# Shaping a minibinder against a Uma2 family endonuclease

The starting design is a helical minibinder of 65 residues, modelled against a Uma2 family endonuclease from Actinomycetes. All structures and binding changes here are computed predictions, unconfirmed by measurement.

Target sequence: MTALPDPRRLLTIADFVALPEDDQHRWELQEGVLVMSPSPTPRHNVADGRLFAQLDAQLPSDLVVVPDVDLDLELVPDGEPATVRRPDLVVVRRTEFERVDSDGGILRASGAVLVVEIISPGSRRTDTVTKPSEYAEAGIPHYWIVDTTPPVSLLAFRRTDELGFVDEGETSGTFRTASPCPLTIQVDRLR

Starting design: MTRRERQRRTLTRYLGIDLEQAEEILDEFRRDPGYGYTPATLRQFEAYRRVLLEIIAEDAAEAAR

Modelled complex:
Amino acid sequence: MTALPDPRRLLTIADFVALPEDDQHRWELQEGVLVMSPSPTPRHNVADGRLFAQLDAQLPSDLVVVPDVDLDLELVPDGEPATVRRPDLVVVRRTEFERVDSDGGILRASGAVLVVEIISPGSRRTDTVTKPSEYAEAGIPHYWIVDTTPPVSLLAFRRTDELGFVDEGETSGTFRTASPCPLTIQVDRLR
Amino acid sequence: MTRRERQRRTLTRYLGIDLEQAEEILDEFRRDPGYGYTPATLRQFEAYRRVLLEIIAEDAAEAAR
Repeated sequence: MTALPDPRRLLTIADFVALPEDDQHRWELQEGVLVMSPSPTPRHNVADGRLFAQLDAQLPSDLVVVPDVDLDLELVPDGEPATVRRPDLVVVRRTEFERVDSDGGILRASGAVLVVEIISPGSRRTDTVTKPSEYAEAGIPHYWIVDTTPPVSLLAFRRTDELGFVDEGETSGTFRTASPCPLTIQVDRLR
Repeated sequence: MTRRERQRRTLTRYLGIDLEQAEEILDEFRRDPGYGYTPATLRQFEAYRRVLLEIIAEDAAEAAR
């Protein structure tokens, strides 16, 4: 009798949400396959916390900034191999936040207005190639990349139908924008 | 800044993607579609390739003046 190899099963959203909690690893899902993100450095966490504080102080009441949480990109129908990302920060509509707070599950890209990634060792290709494509396809209107290498910089992208994300400029000092809402970010203070 | 000027800046300055790179990534994806790339990535790089070809044609026309 020959033992058959176990089939490798690609994960759906339901499968991902049902996984045991694992506070030792930062899991994401890429087309049904679990992918582990590197642990953040102290520099990354400082920048993340400072940017969170600046966003939290300025967002209107209908928007909520959430750090380090799962985001279902909704790239495929339910029951198919899914993509779930864990952005450093996501700004979502309060209604989406309240849905998860009330009903459980994870945040969805259709409720997100901004995703922020802070570059860390080992994440550059993902942050500049894979994730922008996925976030644009998911319909997320704004994407920011923060690089803490001095001088600290924020590269802002806006989603377009023609090219996906198109840059709105790179800033090392004070970044001002009207979208997704009026924001002033002291980029030089993120380090 | 015009729509085309901004697209050029995004592709060349911030993404660092030229036509050769876009075509290589598309070829790599077609050979092994499960390798780290998604259908979203494929569609995105098809858009990059299309816009890069338009830019090259525009540059060639301008140089011929």

Binder helix 1 lies along a target strand carrying V166 and D167, while helix 3 reaches target E31 and a target helix bearing V129, S133 and E137. Both binder helices meet the target loop containing E162 and L163. Each variant is compared with the parent sequence, meaning the best design up to that point.

## Helix 1 and the target strand

Q: Compared with the parent sequence, does R to H at position 6 improve predicted binding?

A: No, predicted binding declines. Binder R6 rests against target V166 and hydrogen bonds to the backbone of target D167. The shorter histidine may be unable to do the same, but the variant has no reliable modelled placement to confirm this.

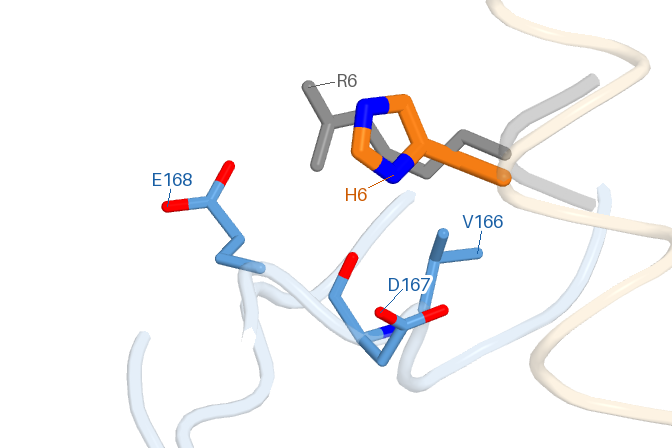
R to H at position 6, with the old side chain gray, the new one orange, and target V166, D167 and E168 blue. In every panel, a dashed line is a polar contact in that particular model; only those that persist from model to model count as bonds in the text.

Q: Does R to M at position 6 make this a weaker predicted binder?

A: Yes, it is predicted to be far weaker. Methionine is long and flexible like arginine, but its side chain cannot donate the hydrogen bond to target D167. How this variant sits is uncertain, so that explanation is tentative.

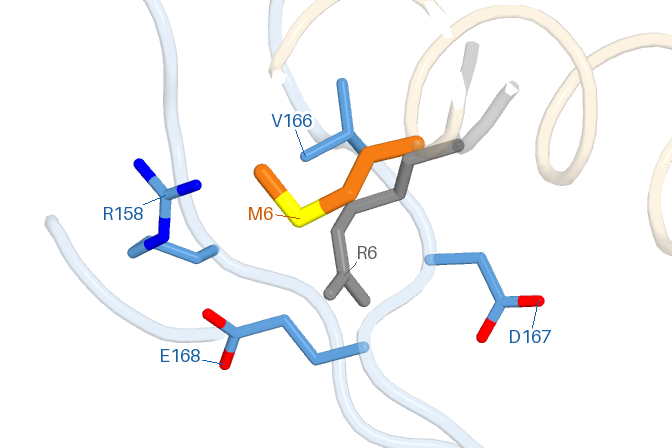
R to M at position 6, with target R158, V166, D167 and E168.

Q: Which way does predicted affinity move with T to Q at position 10?

A: Sharply downward. Binder T10 lies against target V166 and hydrogen bonds with both the backbone and side chain of target D167. No dependable arrangement emerges for glutamine, whose extra length probably spoils this close fit.

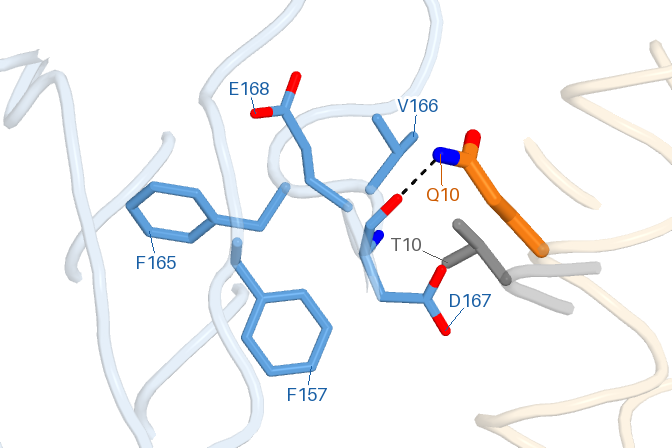
T to Q at position 10, with target F157, V166 and D167.

Q: Is predicted binding better than the parent's with R to V at position 6?

A: Yes, predicted binding improves, and V6 joins the parent sequence. Valine keeps the contact with target V166 while giving up the hydrogen bond to target D167. Since methionine fares poorly, the benefit seems to need a compact, branched shape as well as nonpolar character.

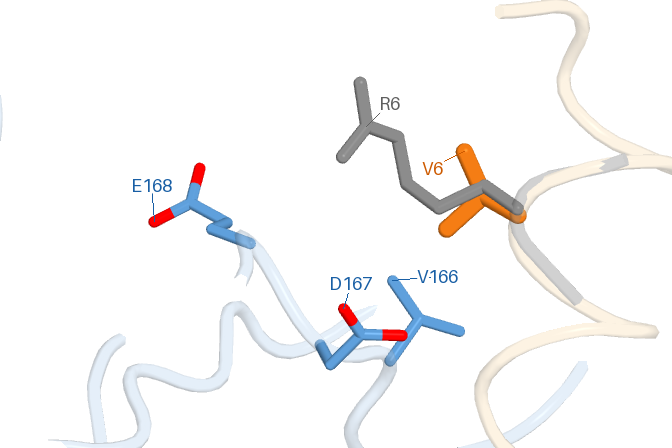
R to V at position 6, with target V166, D167 and E168.

## Helix 3 across the target surface

Q: Is the binder expected to weaken with A to R at position 47?

A: No, it is predicted to be stronger, and R47 is carried forward. Alanine only grazes target E162 and L163, whereas arginine settles against L163. Binder R43 also gains packing with target E137. Arginine's long stem probably covers the leucine while its charge suits the acidic surroundings.

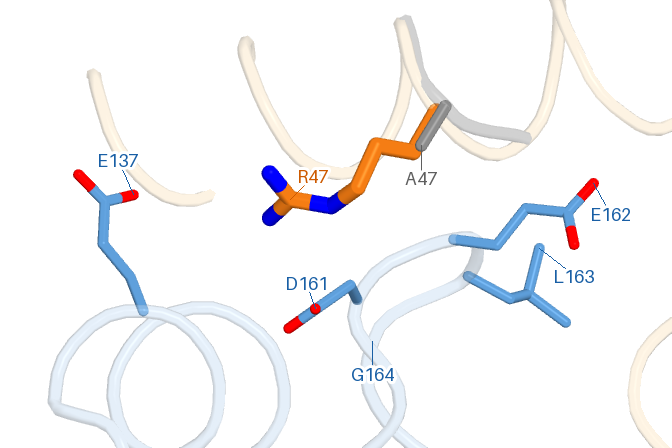
A to R at position 47, with target E137, E162 and L163.

Q: Where does P to R at position 39 take the computed affinity?

A: Upward, so R39 enters the parent sequence. Proline simply rests against target E31. Arginine forms a salt bridge with that glutamate and hydrogen bonds to it through the binder backbone. Proline has neither a charge nor a backbone NH, so both additions may help.

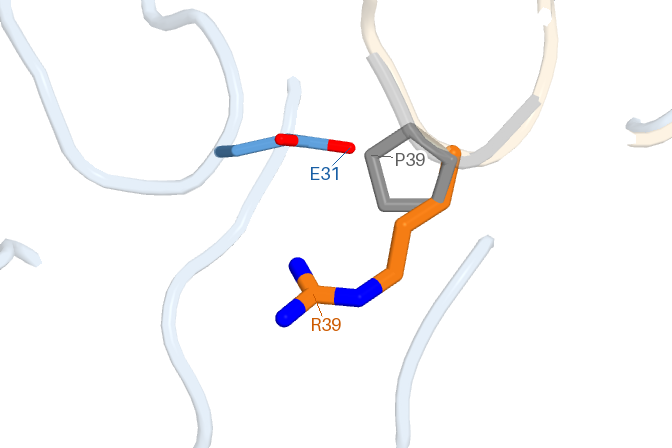
P to R at position 39, with target E31.

Q: Does the variant with Q to F at position 44 improve on the parent's predicted binding?

A: No, predicted binding falls steeply. Binder Q44 sits against target S133 and hydrogen bonds to the backbone of target L163. A phenyl ring cannot make that bond and may be too bulky, though the variant cannot be placed with confidence.

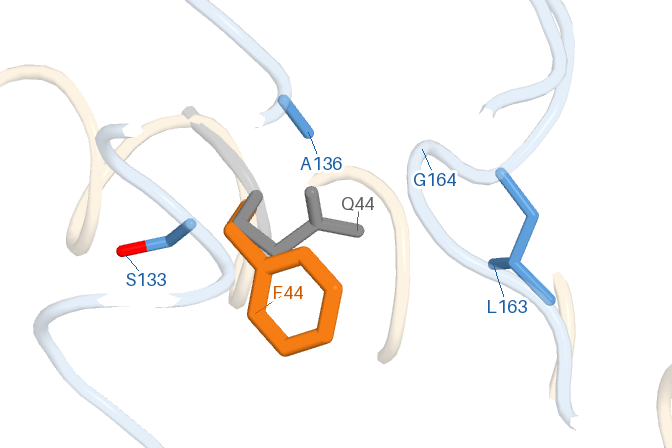
Q to F at position 44, with target S133, A136, L163 and G164.

Q: Does R to A at position 47 weaken modelled binding?

A: Yes, modelled binding is much weaker. Returning to alanine leaves only a glancing touch on target E162 and L163, and binder R43 loses its packing with target E137. Binder R9 gains a hydrogen bond to the backbone of target D167, apparently too little to compensate.

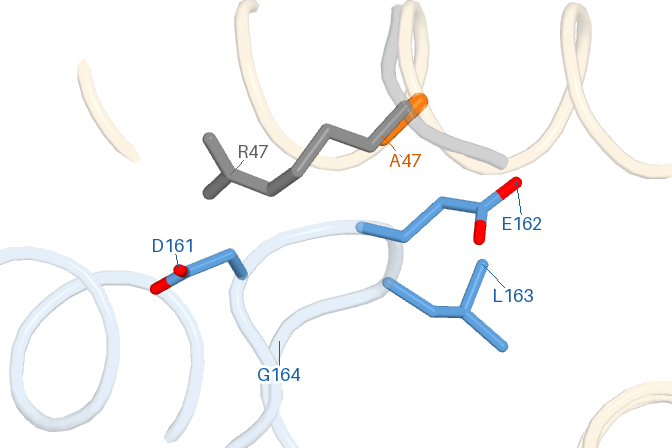
R to A at position 47, with target D161, E162, L163 and G164.

## Helix 1 and the target loop

Q: In which direction does predicted affinity shift with Q to E at position 7?

A: A long way down. Both side chains contact target L163, but glutamine's hydrogen bond to target E162 gives way to two neighbouring negative charges. Repulsion likely outweighs the contacts gained by binder R9, T10 and R50.

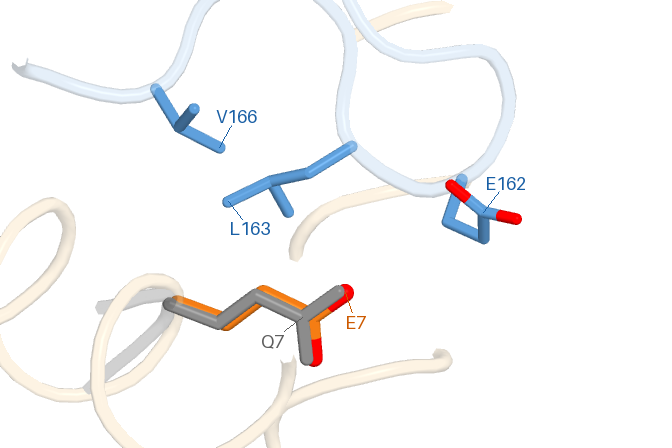
Q to E at position 7, with target E162, L163 and V166.

Q: Against the parent sequence, does L to F at position 11 improve computed binding?

A: No, computed binding declines greatly. Either residue leans on target L163, but with phenylalanine, binder T10 loses hydrogen bonds to target D167. Binder R9 and Y14 gain contacts, so the larger ring may nudge helix 1 into a less favorable fit.

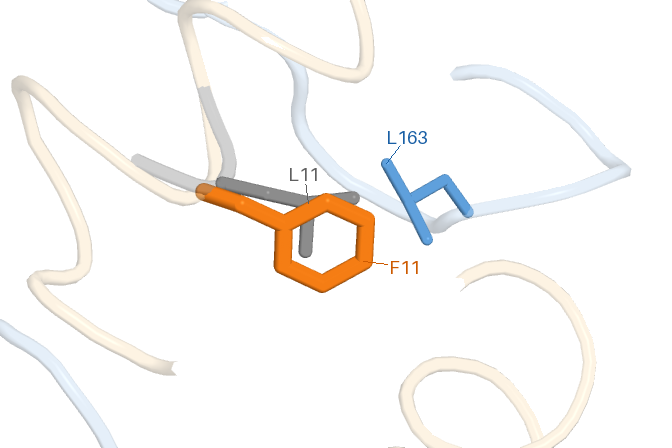
L to F at position 11, with target L163.

## Helix 3 and its acidic surroundings

Q: Is R to Y at position 39 predicted to give a weaker binder?

A: Yes, the predicted loss is large. Tyrosine keeps the backbone hydrogen bond to target E31 and lies against it, but the salt bridge is gone. Binder T10 also loses hydrogen bonds to target D167, and binder Y14 leaves target E170, despite some gains nearby. Positive charge probably matters here, although the helix 1 changes may contribute.

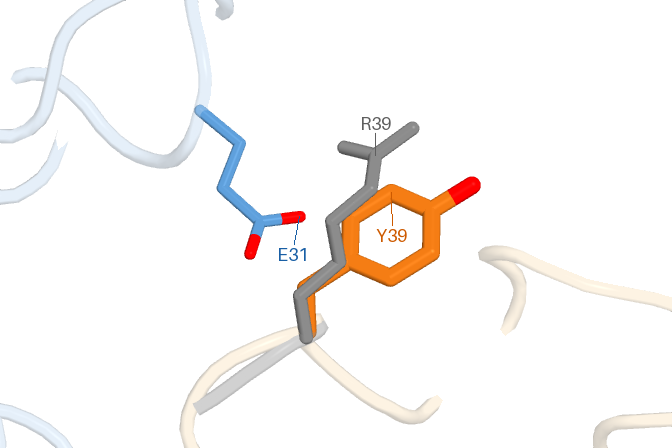
R to Y at position 39, with target E31.

Q: Which way does expected affinity go with R to W at position 47?

A: Steeply downward. Binder R47 lies against target L163, and the tryptophan variant yields no trustworthy arrangement to compare. Size alone seems insufficient, perhaps because a rigid, neutral ring lacks arginine's flexibility and charge.

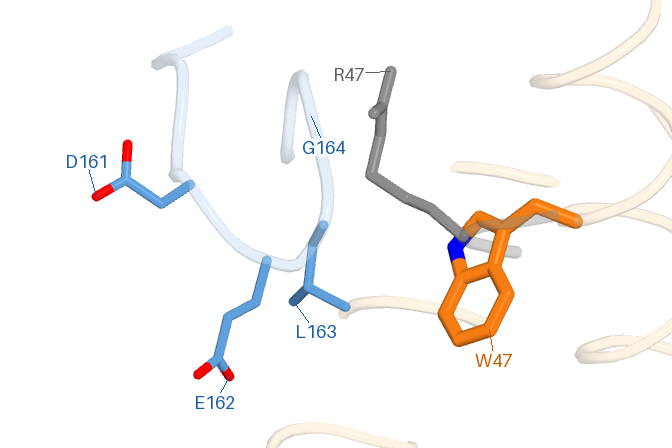
R to W at position 47, with target D161, E162, L163 and G164.

Q: Does R to Y at position 50 bring better predicted binding than the parent sequence?

A: No, predicted binding is far poorer. In the parent, binder R50 only brushes target E162, and tyrosine makes no lasting contact with the target. These contacts do not explain so large a drop, though lost attraction to the acidic loop is possible.

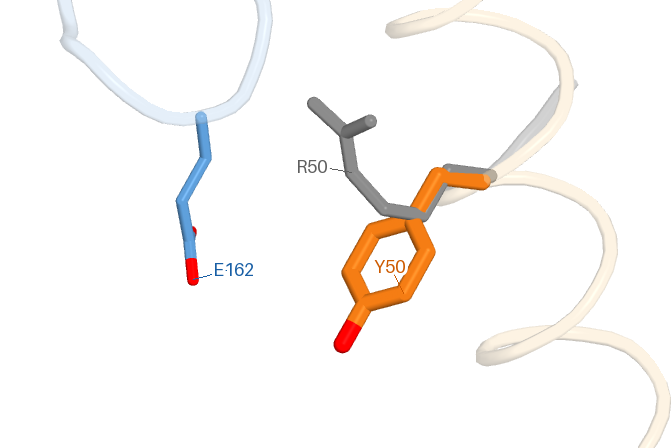
R to Y at position 50, with target E162.

Q: Does the replacement R to Y at position 47 weaken predicted binding?

A: Yes, by a wide margin. The parent's arginine contacts target L163, while tyrosine leaves the modelled complex uncertain. Together with alanine and tryptophan, this suggests a need for reach combined with flexibility or positive charge.

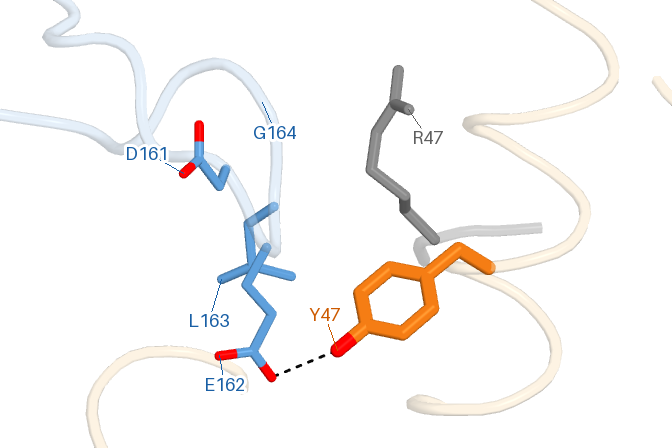
R to Y at position 47, with target D161, E162, L163 and G164.

Q: How does computed affinity move with A to E at position 40?

A: Far downward. Binder A40 nestles against target E134 and E137. Glutamate additionally touches target L75 and S133, but brings its negative charge near target E31 and E134. Binder R47 gains a salt bridge to target E137 as binder R43 loses packing there. Repulsion plausibly overwhelms the added contact.

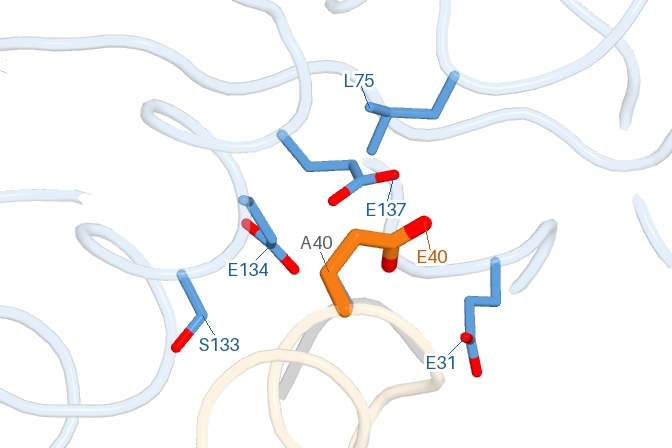
A to E at position 40, with target E31, L75, S133, E134 and E137.

Q: Relative to the parent sequence, is modelled binding improved by Q to R at position 44?

A: No, modelled binding drops heavily. Glutamine fits against target S133 and bonds to the backbone of target L163, whereas the arginine variant has no convincing placement. As with phenylalanine, a larger side chain may not fit, even one able to donate hydrogen bonds.

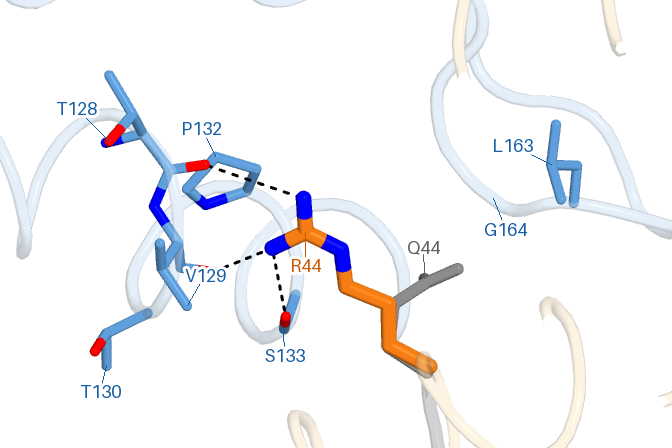
Q to R at position 44, with target V129, S133, L163 and G164.

## The whole interface

The best design combines R to V at position 6, P to R at position 39 and A to R at position 47. Its interface is modelled with confidence, and it is predicted to bind far better than the starting design.

Final design: MTRREVQRRTLTRYLGIDLEQAEEILDEFRRDPGYGYTRATLRQFERYRRVLLEIIAEDAAEAAR

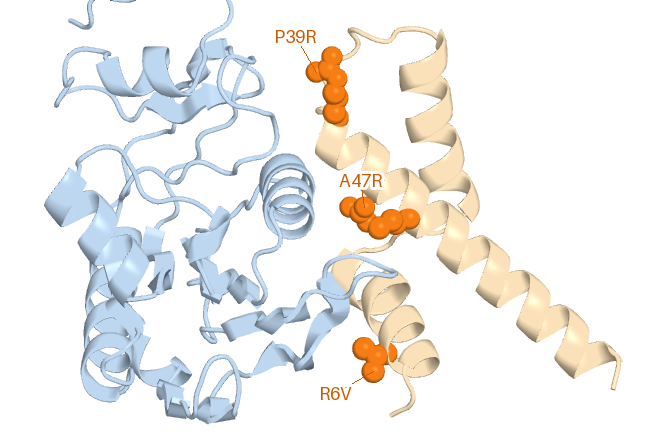
The final complex, with the target pale blue, the binder pale orange and the side chains that differ from the start as orange spheres.

On binder helix 1, the predictions favor a compact valine at position 6 against target V166, threonine at 10 for hydrogen bonds with target D167, and neutral glutamine at 7 beside target E162. Target L163 is a hub for both helices, surrounded by binder Q7, L11, R47, Y48 and V51.

On binder helix 3, they favor arginine at 39 to pair with target E31, a small alanine at 40, and glutamine at 44 to reach the target backbone. Arginine is also preferred at 47 and, for less clear reasons, at 50.

The predictions argue against glutamate at binder positions 7 and 40, where it faces target acids, and against the aromatic replacements tried at 11, 39, 44, 47 and 50. They also disfavor larger side chains at the hydrogen-bonding positions 10 and 44. Positive charge appears to suit this acidic surface, but only where the side chain carrying it fits.